# A Minibinder for a Nucleotidyl Transferase Domain-Containing Protein

The site on this nucleotidyl transferase domain-containing protein posed a problem of mixed chemistry. One part was a helix bearing methionine, alanine, amides and glutamate; another was a set of strands and loops where valine and proline lay among basic residues. A binder had to cover nonpolar surface while accommodating the polar groups around it.

Target sequence: MKIIVLMGGDNLDIKGERYPLYMTEFNEELILERQIRSLQRLEPSQILFCVRAADIRKFNVDDVISQSAENAICVEVAGPTAGSVCTALLAAEHVDKQEEVVLVAADELIDADFATLVKGFRDAGQDAGVVSFRSVHPRYSFALLDENGAVREVAEKRPVSKHALASFYYFRSGHEFVQCAQSVVRKDRKINNAFYLSQTVNEMILRHGTVGIQFIENDKFHPLKTEMQLAQYINQLQEHREAWLH

Starting sequence of the 93-residue minibinder: SEEERKEELEEFFEEYYKQEKKDLINWYKNEEKADDDDDDFDDDDDDDDDDDDDDDDDLIEELRELFGEEFVENFEEIMEEKFEAMFKFYFDN

This is the structural model for those sequences.
């Protein structure tokens, strides 16, 4: 299995001296290091980090990654891309084979056992898999399910359901992921002038692939894009730790 | 104390809920501008006199105006689910 980590998203500059929010320290550990440790439970052969060149130069994100994971590869993102599909395709040479691939974002945290999620998709024989939490916020993508609970369609930024998608995409074949991603770009499947990973799921469905869905509770999904969201995440981590210690 | 922690969590959720409403309103206003981006427009600001210290009732009414009643009902349901999840170890014994 290989993992692509998208390190993108706008950094909130609250006071002009802050690292990206995933570089925040909690309990003597960076949030990014915690996320890397969770990803290692999938036993990936490689973890490919798509890192903005500016973040490498300003914050040495590549050094932190290399110190945290021996199986890490940094794929430099030289400038703005036309969206998450295009950013992920920068790692295509590493995943374009008959090997499982998982895609995640560093700025949206999922407090779930990734091995359990992937096992669910594997055991069901799914060609792709998505993770859902309950939301109606139009910033997300949304799954429409068929009567058997399989994903029929994904709508980007349109809350056609309460099944909002976390930034976790499983593909049984990295080659099929690359084909779906290239089809999104080739067909000009843009939303708000960008190519979103959610649309690779629609391409898989069009290729007659099956797409499964795993549900997580709302307190397991943590967007990490604002200081308030970071504070909420840290507070929840502290709550679970103190309850466990008493 | 456990009571102090409960009060801190309630205050935190109240601020979270308020910020989610403000974030939705800001998202809607920015997204409407993005849909018109090809026009090189000089927006006259829709100069609304919204106070930054609007209470929850004012924010909900603005959400209802922008997104409609069904959206607000679904949003409120989701927020209630999140509130219950945040406090379940204090309330579900």
């Amino acid at each position: 299995m290989k993992i692509i980590v998208l390190m993108g998203g706008d950094n909130l500059d609250i006071k002009g001296e802050r690292y990206p929010l995933y570089m925040t320290e909690f309990n003597e550990e960076l949030i990014l290091e915690r996320q890397i440790r969770s990803l290692q439970r999938l036993e990936p052969s490689q973890i490919l980090f798509c890192v903005r060149a500016a973040d490498i130069r300003k914050f040495n994100v590549d050094d932190v990654i290399s110190q945290s994971a021996e199986n890490a590869i940094c794929v430099e993102v030289a400038g703005p891309t036309a969206g998450s599909v295009c950013t992920a395709l920068l790692a295509a040479e590493h995943v374009d084979k008959q090997e499982e691939v998982v895609l995640v974002a560093a700025d949206e945290l999922i407090d779930a056992d990734f091995a359990t999620l992937v096992k669910g998709f594997r055991d069901a024989g799914q060609d792709a898999g998505v993770v859902s939490f309950r939301s109606v916020h139009p910033r997300y993508s949304f799954a429409l399910l068929d009567e058997n609970g399989a994903v029929r369609e994904v709508a980007e930024k349109r809350p056609v359901s309460k099944h909002a998608l976390a930034s976790f995409y499983y593909f049984r074949s990295g080659h099929e992921f690359v084909q779906c991603a290239q089809s999104v770009v080739r067909k000009d499947r843009k939303i708000n002038n960008a190519f979103y990973l959610s649309q690779t799921v629609n391409e898989m469905i069009l290729r007659h692939g099956t797409v499964g869905i795993q549900f997580i509770e709302n307190d397991k999904f943590h967007p990490l894009k604002t200081e308030m969201q970071l504070a909420q995440y840290i507070n929840q981590l502290q709550e679970h730790r103190e309850a466990w210690l008493h | 104390s456990e009571e102090e922690r409960k009060e801190e969590l309630e205050e935190f959720f109240e601020e979270y809920y308020k910020q989610e409403k403000k974030d939705l309103i800001n998202w809607y206003k920015n997204e409407e501008k993005a849909d018109d981006d090809d026009d090189d427009f000089d927006d006259d600001d829709d100069d609304d006199d919204d106070d930054d210290d609007d209470d929850d009732d004012d924010l909900i009414e603005e959400l209802r105006e922008l997104f409609g009643e069904e959206f607000v009902e679904n949003f409120e349901e989701i927020m209630e689910e999140k509130f219950e999840a945040m406090f379940k170890f204090y309330f579900d014994n």

All structures and binding changes described here came from a computational model that assessed predicted interfaces, and none was measured. Each design carried one swap in the binder and was compared with the parent, the best design up to that point.

## 1. Asparagine in place of Phe12

Phe12, in the binder's first helix, lay against the target's Met228, Ala231 and Gln232. The asparagine variant was predicted to bind about as well as the parent, which was retained. The binder shifted, and Asn12 formed a hydrogen bond to the target's Glu239, perhaps offsetting the lost ring.

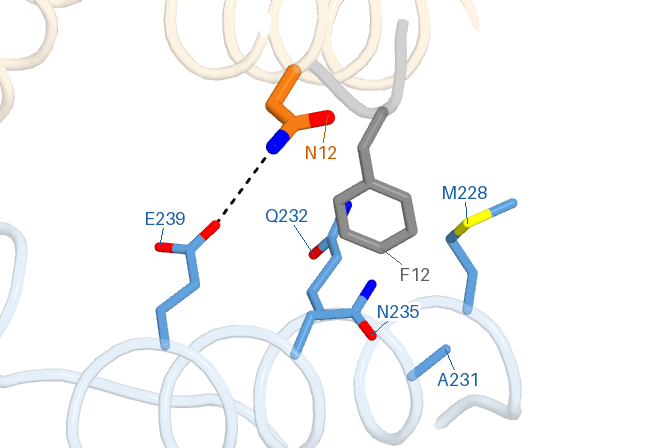
Asparagine in place of Phe12, with the old side chain gray, the new one orange, and target residues including Met228, Gln232 and Glu239 blue. Only one of the repeated predictions is pictured each time, with dashes for its possible hydrogen bonds; the text follows the consensus of the predictions, so the two can differ.

## 2. Arginine in place of Glu81

Glu81, in the third helix, rested against the target's Arg134 and formed a salt bridge with it. The predicted result, in brief, was much worse. The model could not place this variant reliably, so its contacts were unknown, but repulsion between the arginines was a plausible cause.

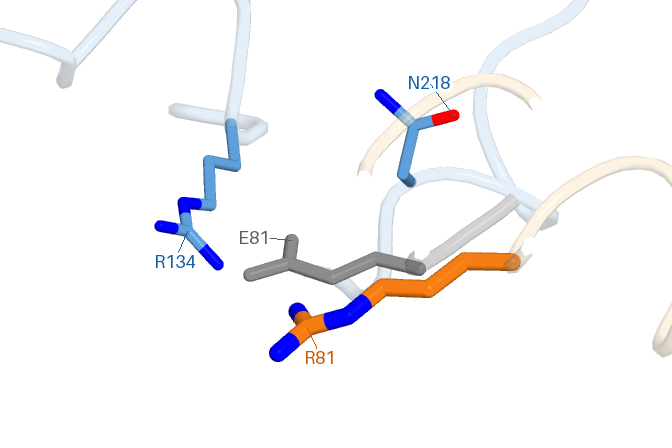
Arginine in place of Glu81, with the target's Arg134 and Asn218.

## 3. Valine in place of Phe89

Phe89, in the fourth helix, had no consistent contact with the target. Modelled affinity seemed unchanged with valine, and the parent stood. Val89 only grazed the target's Asp219 and His240, suggesting that the position contributed little with either side chain.

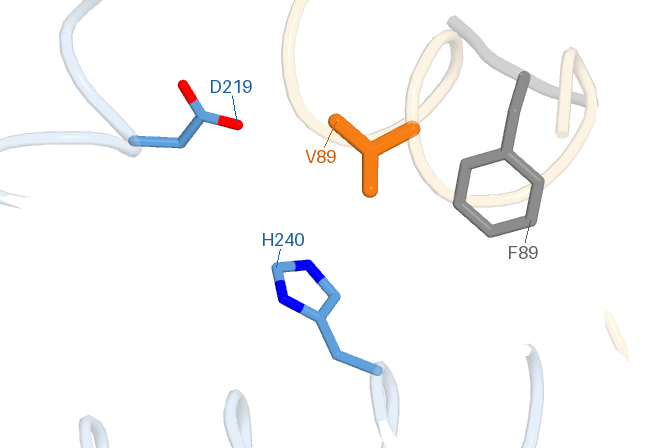
Valine in place of Phe89, with the old binder overlaid on the new pose near the target's Asp219 and His240.

## 4. Aspartate in place of Asn74

Asn74, in the third helix, touched the target's Lys162 and was hydrogen-bonded to it. The computed effect of the swap was an improvement, and this design became the parent.

Asp74 formed a salt bridge with Lys162 and also met the target's Val136. A carboxylate, similar in size to the amide, probably suited the positive lysine better. Elsewhere, the binder's Leu9 and Tyr16 gained contacts with the target helix, while its Glu77 lost a salt bridge to Lys162 and its Asp23 lost links to His137 and Arg139.

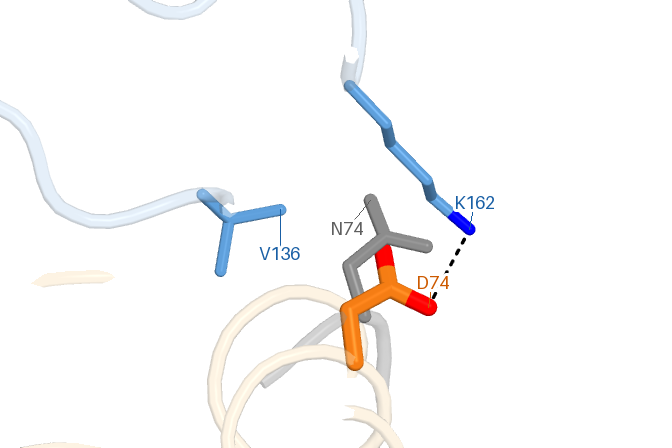
Aspartate in place of Asn74, with the target's Val136 and Lys162.

## 5. Glutamine in place of Glu20

In the new parent, Glu20 of the first helix was hydrogen-bonded to the target's Gln229. With glutamine, predicted affinity fell. Gln20 found no lasting partner, the binder moved, and its Arg5 and Leu9 lost packing against the target helix. The charged acceptor may have held this helix in register better than a neutral amide could.

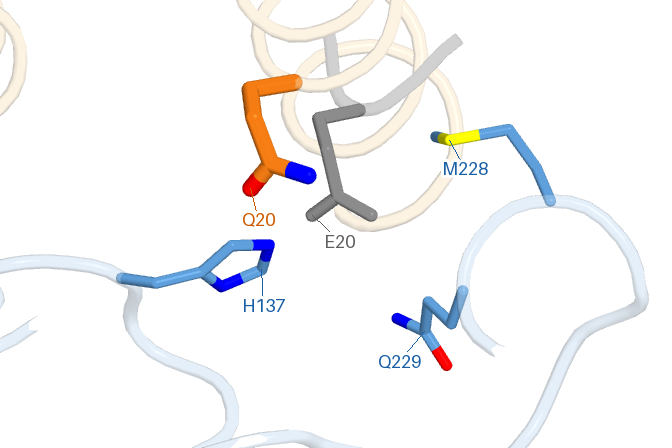
Glutamine in place of Glu20, with the target's His137, Met228 and Gln229.

## 6. Glutamate in place of Arg64

Arg64, in the second helix, made no persistent contact with the target. The glutamate variant was predicted to be a stronger binder and became the parent, retaining Asp74.

Glu64 had no steady partner either, so local contacts did not explain the gain. Hydrogen bonds appeared elsewhere, from the binder's Arg5 to Asn235, Tyr16 to Gln232, and Lys82 to the backbone of Phe221. Any effect was presumably indirect, through overall charge or the seating of the helices.

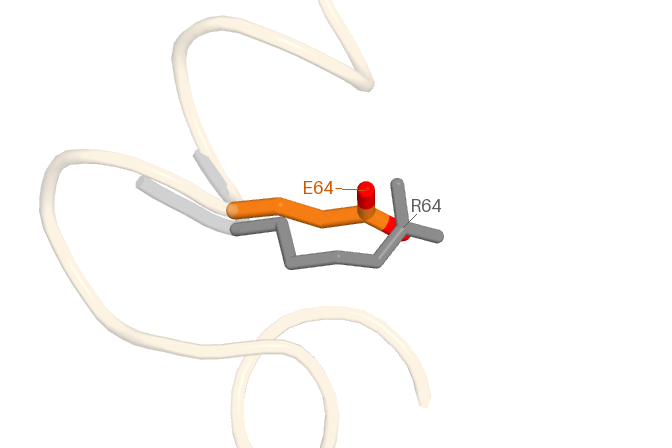
Glutamate in place of Arg64, with no target residue near enough to be drawn.

## 7. Aspartate in place of Lys82

Lys82, in the third helix, lay along the target's Asn218 and reached the backbone of Phe221. The computed verdict on aspartate was far worse. Asp82 still touched Asn218 and formed a hydrogen bond with it, but the backbone bond was gone. Aspartate probably lacked the necessary reach and donor group, and it brought negative charge near the target's Asp219.

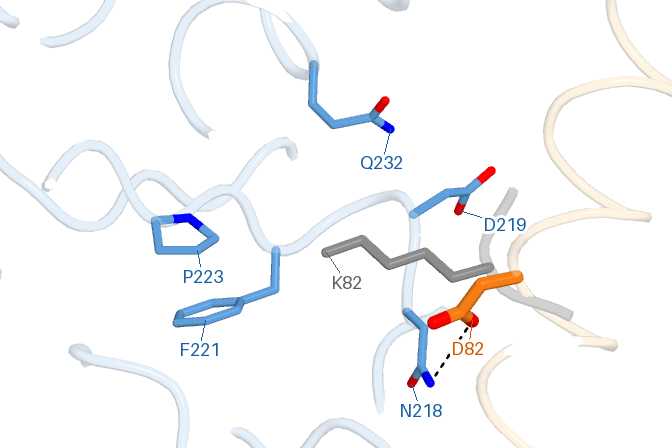
Aspartate in place of Lys82, with the target's Asn218, Asp219 and Phe221.

## 8. Leucine in place of Tyr90

Tyr90, in the fourth helix, leaned on the target's Glu239 and was hydrogen-bonded to it. The leucine variant's affinity appeared lower in the model. Leu90 kept the contact but could not form the bond, which suggested a role for the tyrosine hydroxyl.

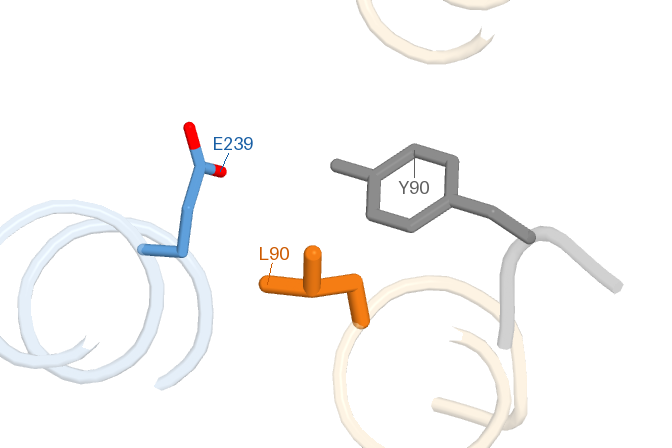
Leucine in place of Tyr90, with the old binder overlaid on the new pose beside the target's Glu239.

## 9. Valine in place of Ile78

Ile78, in the third helix, spanned the target's Arg134, Ser135 and Val136. The predicted effect of valine was a reduction in binding. Val78 reached only Ser135. Although just one carbon smaller, it apparently left this surface incompletely covered.

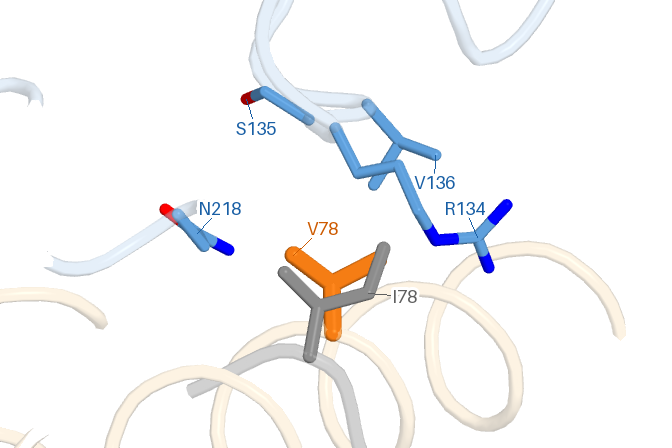
Valine in place of Ile78, with the target's Arg134, Ser135 and Val136.

## 10. Aspartate in place of Glu31

Glu31, in the first helix, was hydrogen-bonded to Asn192 in a target loop. With aspartate, computed affinity stayed about level, and the parent was kept. The shorter Asp31 scarcely reached Asn192, so the original bond was probably worth little, as is common where water competes for polar groups.

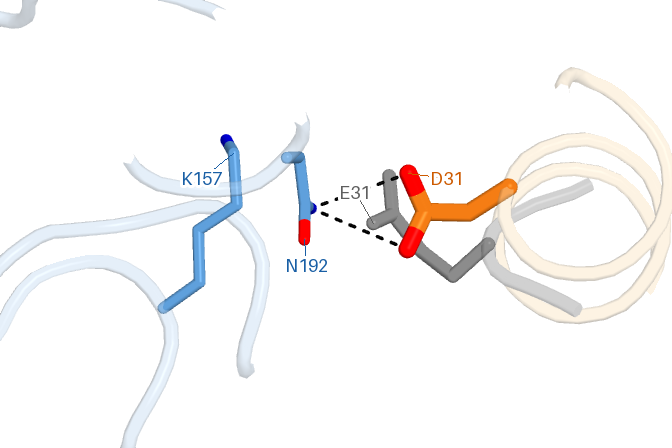
Aspartate in place of Glu31, with the target's Lys157 and Asn192.

## 11. Aspartate in place of Phe87

Phe87, in a binder loop, nestled against the target's Asn235, Gln236 and Glu239. The aspartate variant was predicted to be a much weaker binder. Asp87 made no stable contact. Polar side chains offer carbon surfaces that a ring can cover, and a small carboxylate likely forfeited that packing while being repelled by Glu239.

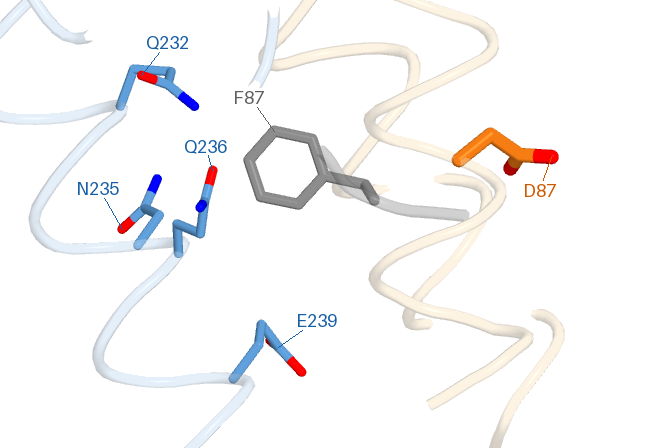
Aspartate in place of Phe87, with the target's Asn235, Gln236 and Glu239.

## 12. Asparagine in place of Tyr90

The parent's Tyr90 offered both packing and a hydrogen bond to the target's Glu239. In a word, the prediction for asparagine was worse. Asn90 touched Glu239 without bonding to it, and the binder's Phe87 lost contact with that residue. As leucine had also lost the bond, the position seemed to need a donor with tyrosine's reach.

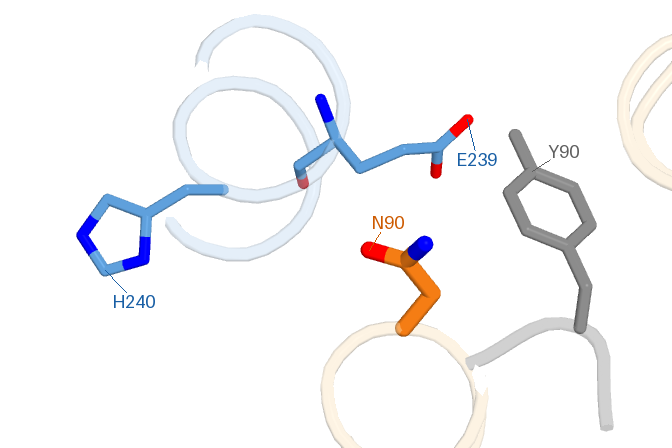
Asparagine in place of Tyr90, with the old binder overlaid on the new pose near the target's Glu239 and His240.

## 13. Asparagine in place of Phe12, in the current parent

Phe12 still covered the target's Met228, Ala231 and Gln232, now in a binder carrying Asp74 and Glu64. Here the variant's modelled affinity was far lower. Asn12 merely brushed Gln232, without the bond to Glu239 seen in design 1, and the binder's Arg5, Leu9 and Tyr16 also lost interactions. The earlier tolerance may have depended on a compensating shift that did not recur in this background.

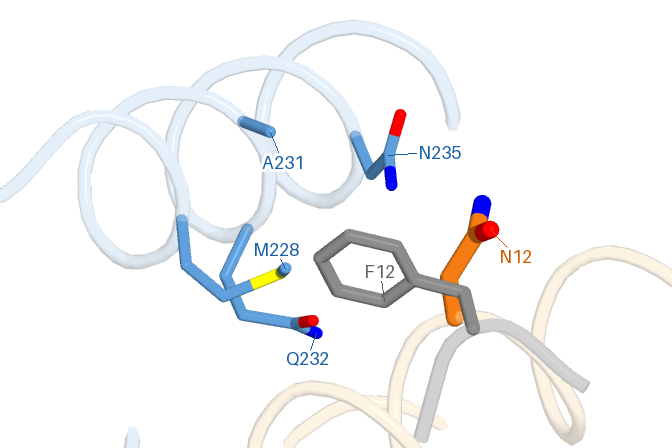
Asparagine in place of Phe12, with the target's Met228, Ala231, Gln232 and Asn235.

## 14. Aspartate in place of Ile78

Ile78 supplied nonpolar contact along the target's Arg134, Ser135 and Val136. The computed effect of aspartate was a large reduction in binding. Asp78 did form a salt bridge with Arg134 and a hydrogen bond to the backbone of Val136, but these probably could not repay the lost packing and the cost of stripping water from a charge. Together with valine, this pointed to a need for nonpolar bulk.

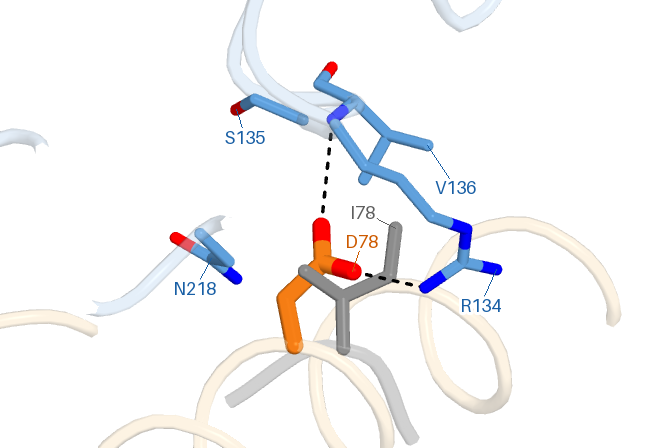
Aspartate in place of Ile78, with the target's Arg134, Ser135 and Val136.

## 15. Serine in place of Phe75

Phe75, in the third helix, sat against the target's Val136. With serine, predicted affinity fell sharply. Ser75 hardly touched the valine, so the swap likely opened a gap in a hydrophobic contact. The ring may also have supported the binder's own fold.

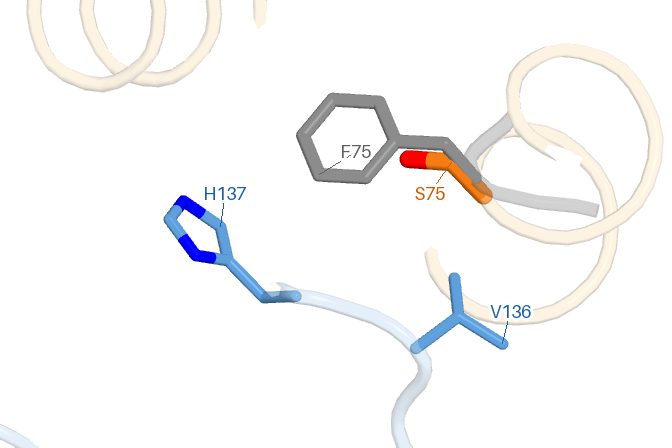
Serine in place of Phe75, with the target's Val136 and His137.

## 16. Isoleucine in place of Tyr16

Tyr16, in the first helix, lay across the target's Met228, Gln229 and Gln232 and was hydrogen-bonded to the last. The isoleucine variant was a weaker binder in the model. The pose changed, and Ile16 retained only packing against Gln232, presumably because it lacked both the broad ring and the hydroxyl.

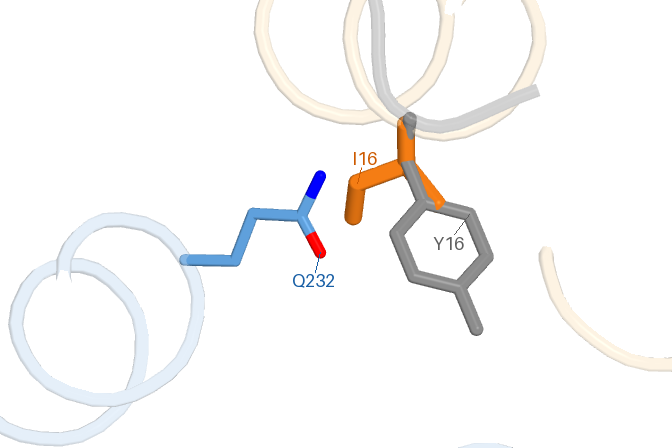
Isoleucine in place of Tyr16, with the old binder overlaid on the new pose beside the target's Gln232.

## 17. Isoleucine in place of Leu24

Leu24, in the first helix, rested on the target's His137 and Pro138. The predicted outcome for its isomer was worse. Ile24 touched the same residues, so these contacts offered no explanation. Branching nearer the backbone may have disturbed the helix, along which the binder's Arg5 and Leu9 lost interactions with the target.

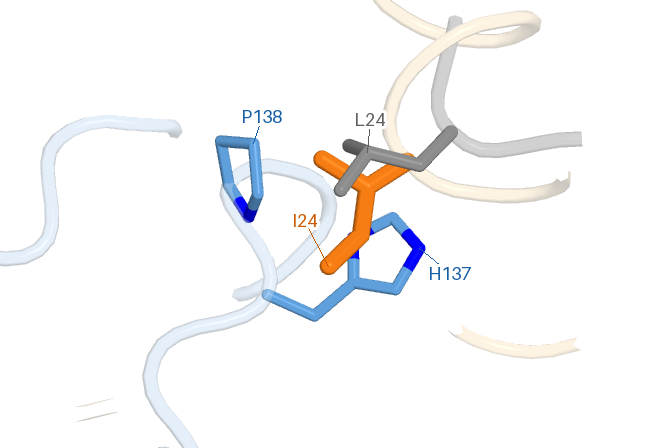
Isoleucine in place of Leu24, with the target's His137 and Pro138.

## 18. Methionine in place of Tyr16

The parent's Tyr16 combined packing on the target's Met228, Gln229 and Gln232 with a hydrogen bond to Gln232. With methionine, computed affinity appeared lower. Met16 made only glancing contact with Gln232, the binder shifted, and its Glu20 lost the bond to Gln229. Neither a branched nor a flexible nonpolar chain seemed able to stand in for tyrosine.

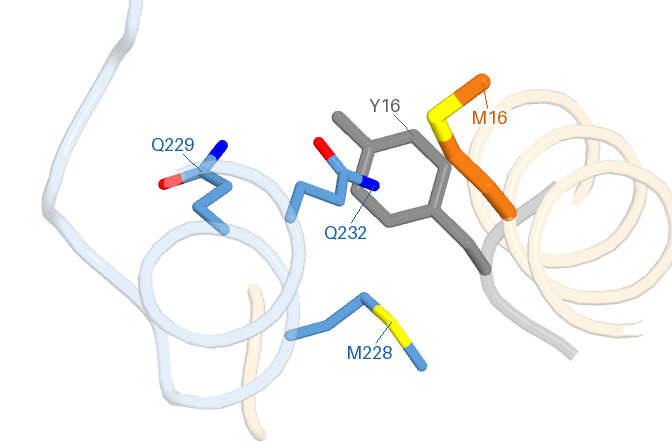
Methionine in place of Tyr16, with the target's Met228, Gln229 and Gln232.

## What the target wanted from a binder

The best design was design 6, with aspartate in place of Asn74 and glutamate in place of Arg64. It was predicted to bind far better than the start, and its interface was modelled with confidence.

Final sequence: SEEERKEELEEFFEEYYKQEKKDLINWYKNEEKADDDDDDFDDDDDDDDDDDDDDDDDLIEELEELFGEEFVEDFEEIMEEKFEAMFKFYFDN

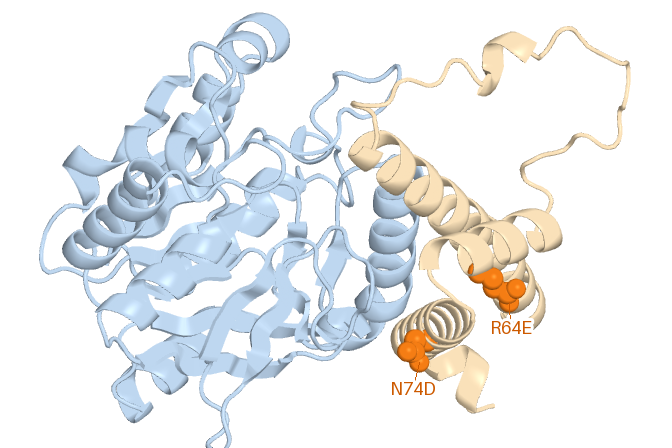
The final complex, with the target pale blue, the binder pale orange, and the side chains that differ from the start as orange spheres.

Along the target helix from Met228 to Glu239, the predictions favored aromatic residues on the binder: Phe12 and Phe87 for packing, and Tyr16 and Tyr90 for packing combined with hydrogen bonds. Glutamate was preferred to glutamine at binder position 20, opposite Gln229. Over the target's Arg134 to Pro138, they favored well-fitted nonpolar bulk from Leu24, Phe75 and Ile78.

The model also favored acids at binder positions 74 and 81, facing the target's Lys162 and Arg134, and a long donor, Lys82, reaching the backbone of Phe221. Glu64 helped for reasons the contacts left unclear, while positions 31 and 89 tolerated the smaller residues tried.

The predictions argued against placing a positive charge opposite Arg134, shrinking the packing residues, or trading them for small polar groups, even when a new salt bridge resulted. The binder's Asp23 regained its links to His137 and Arg139 in several designs predicted to be weaker, so added polar contacts alone were a poor guide.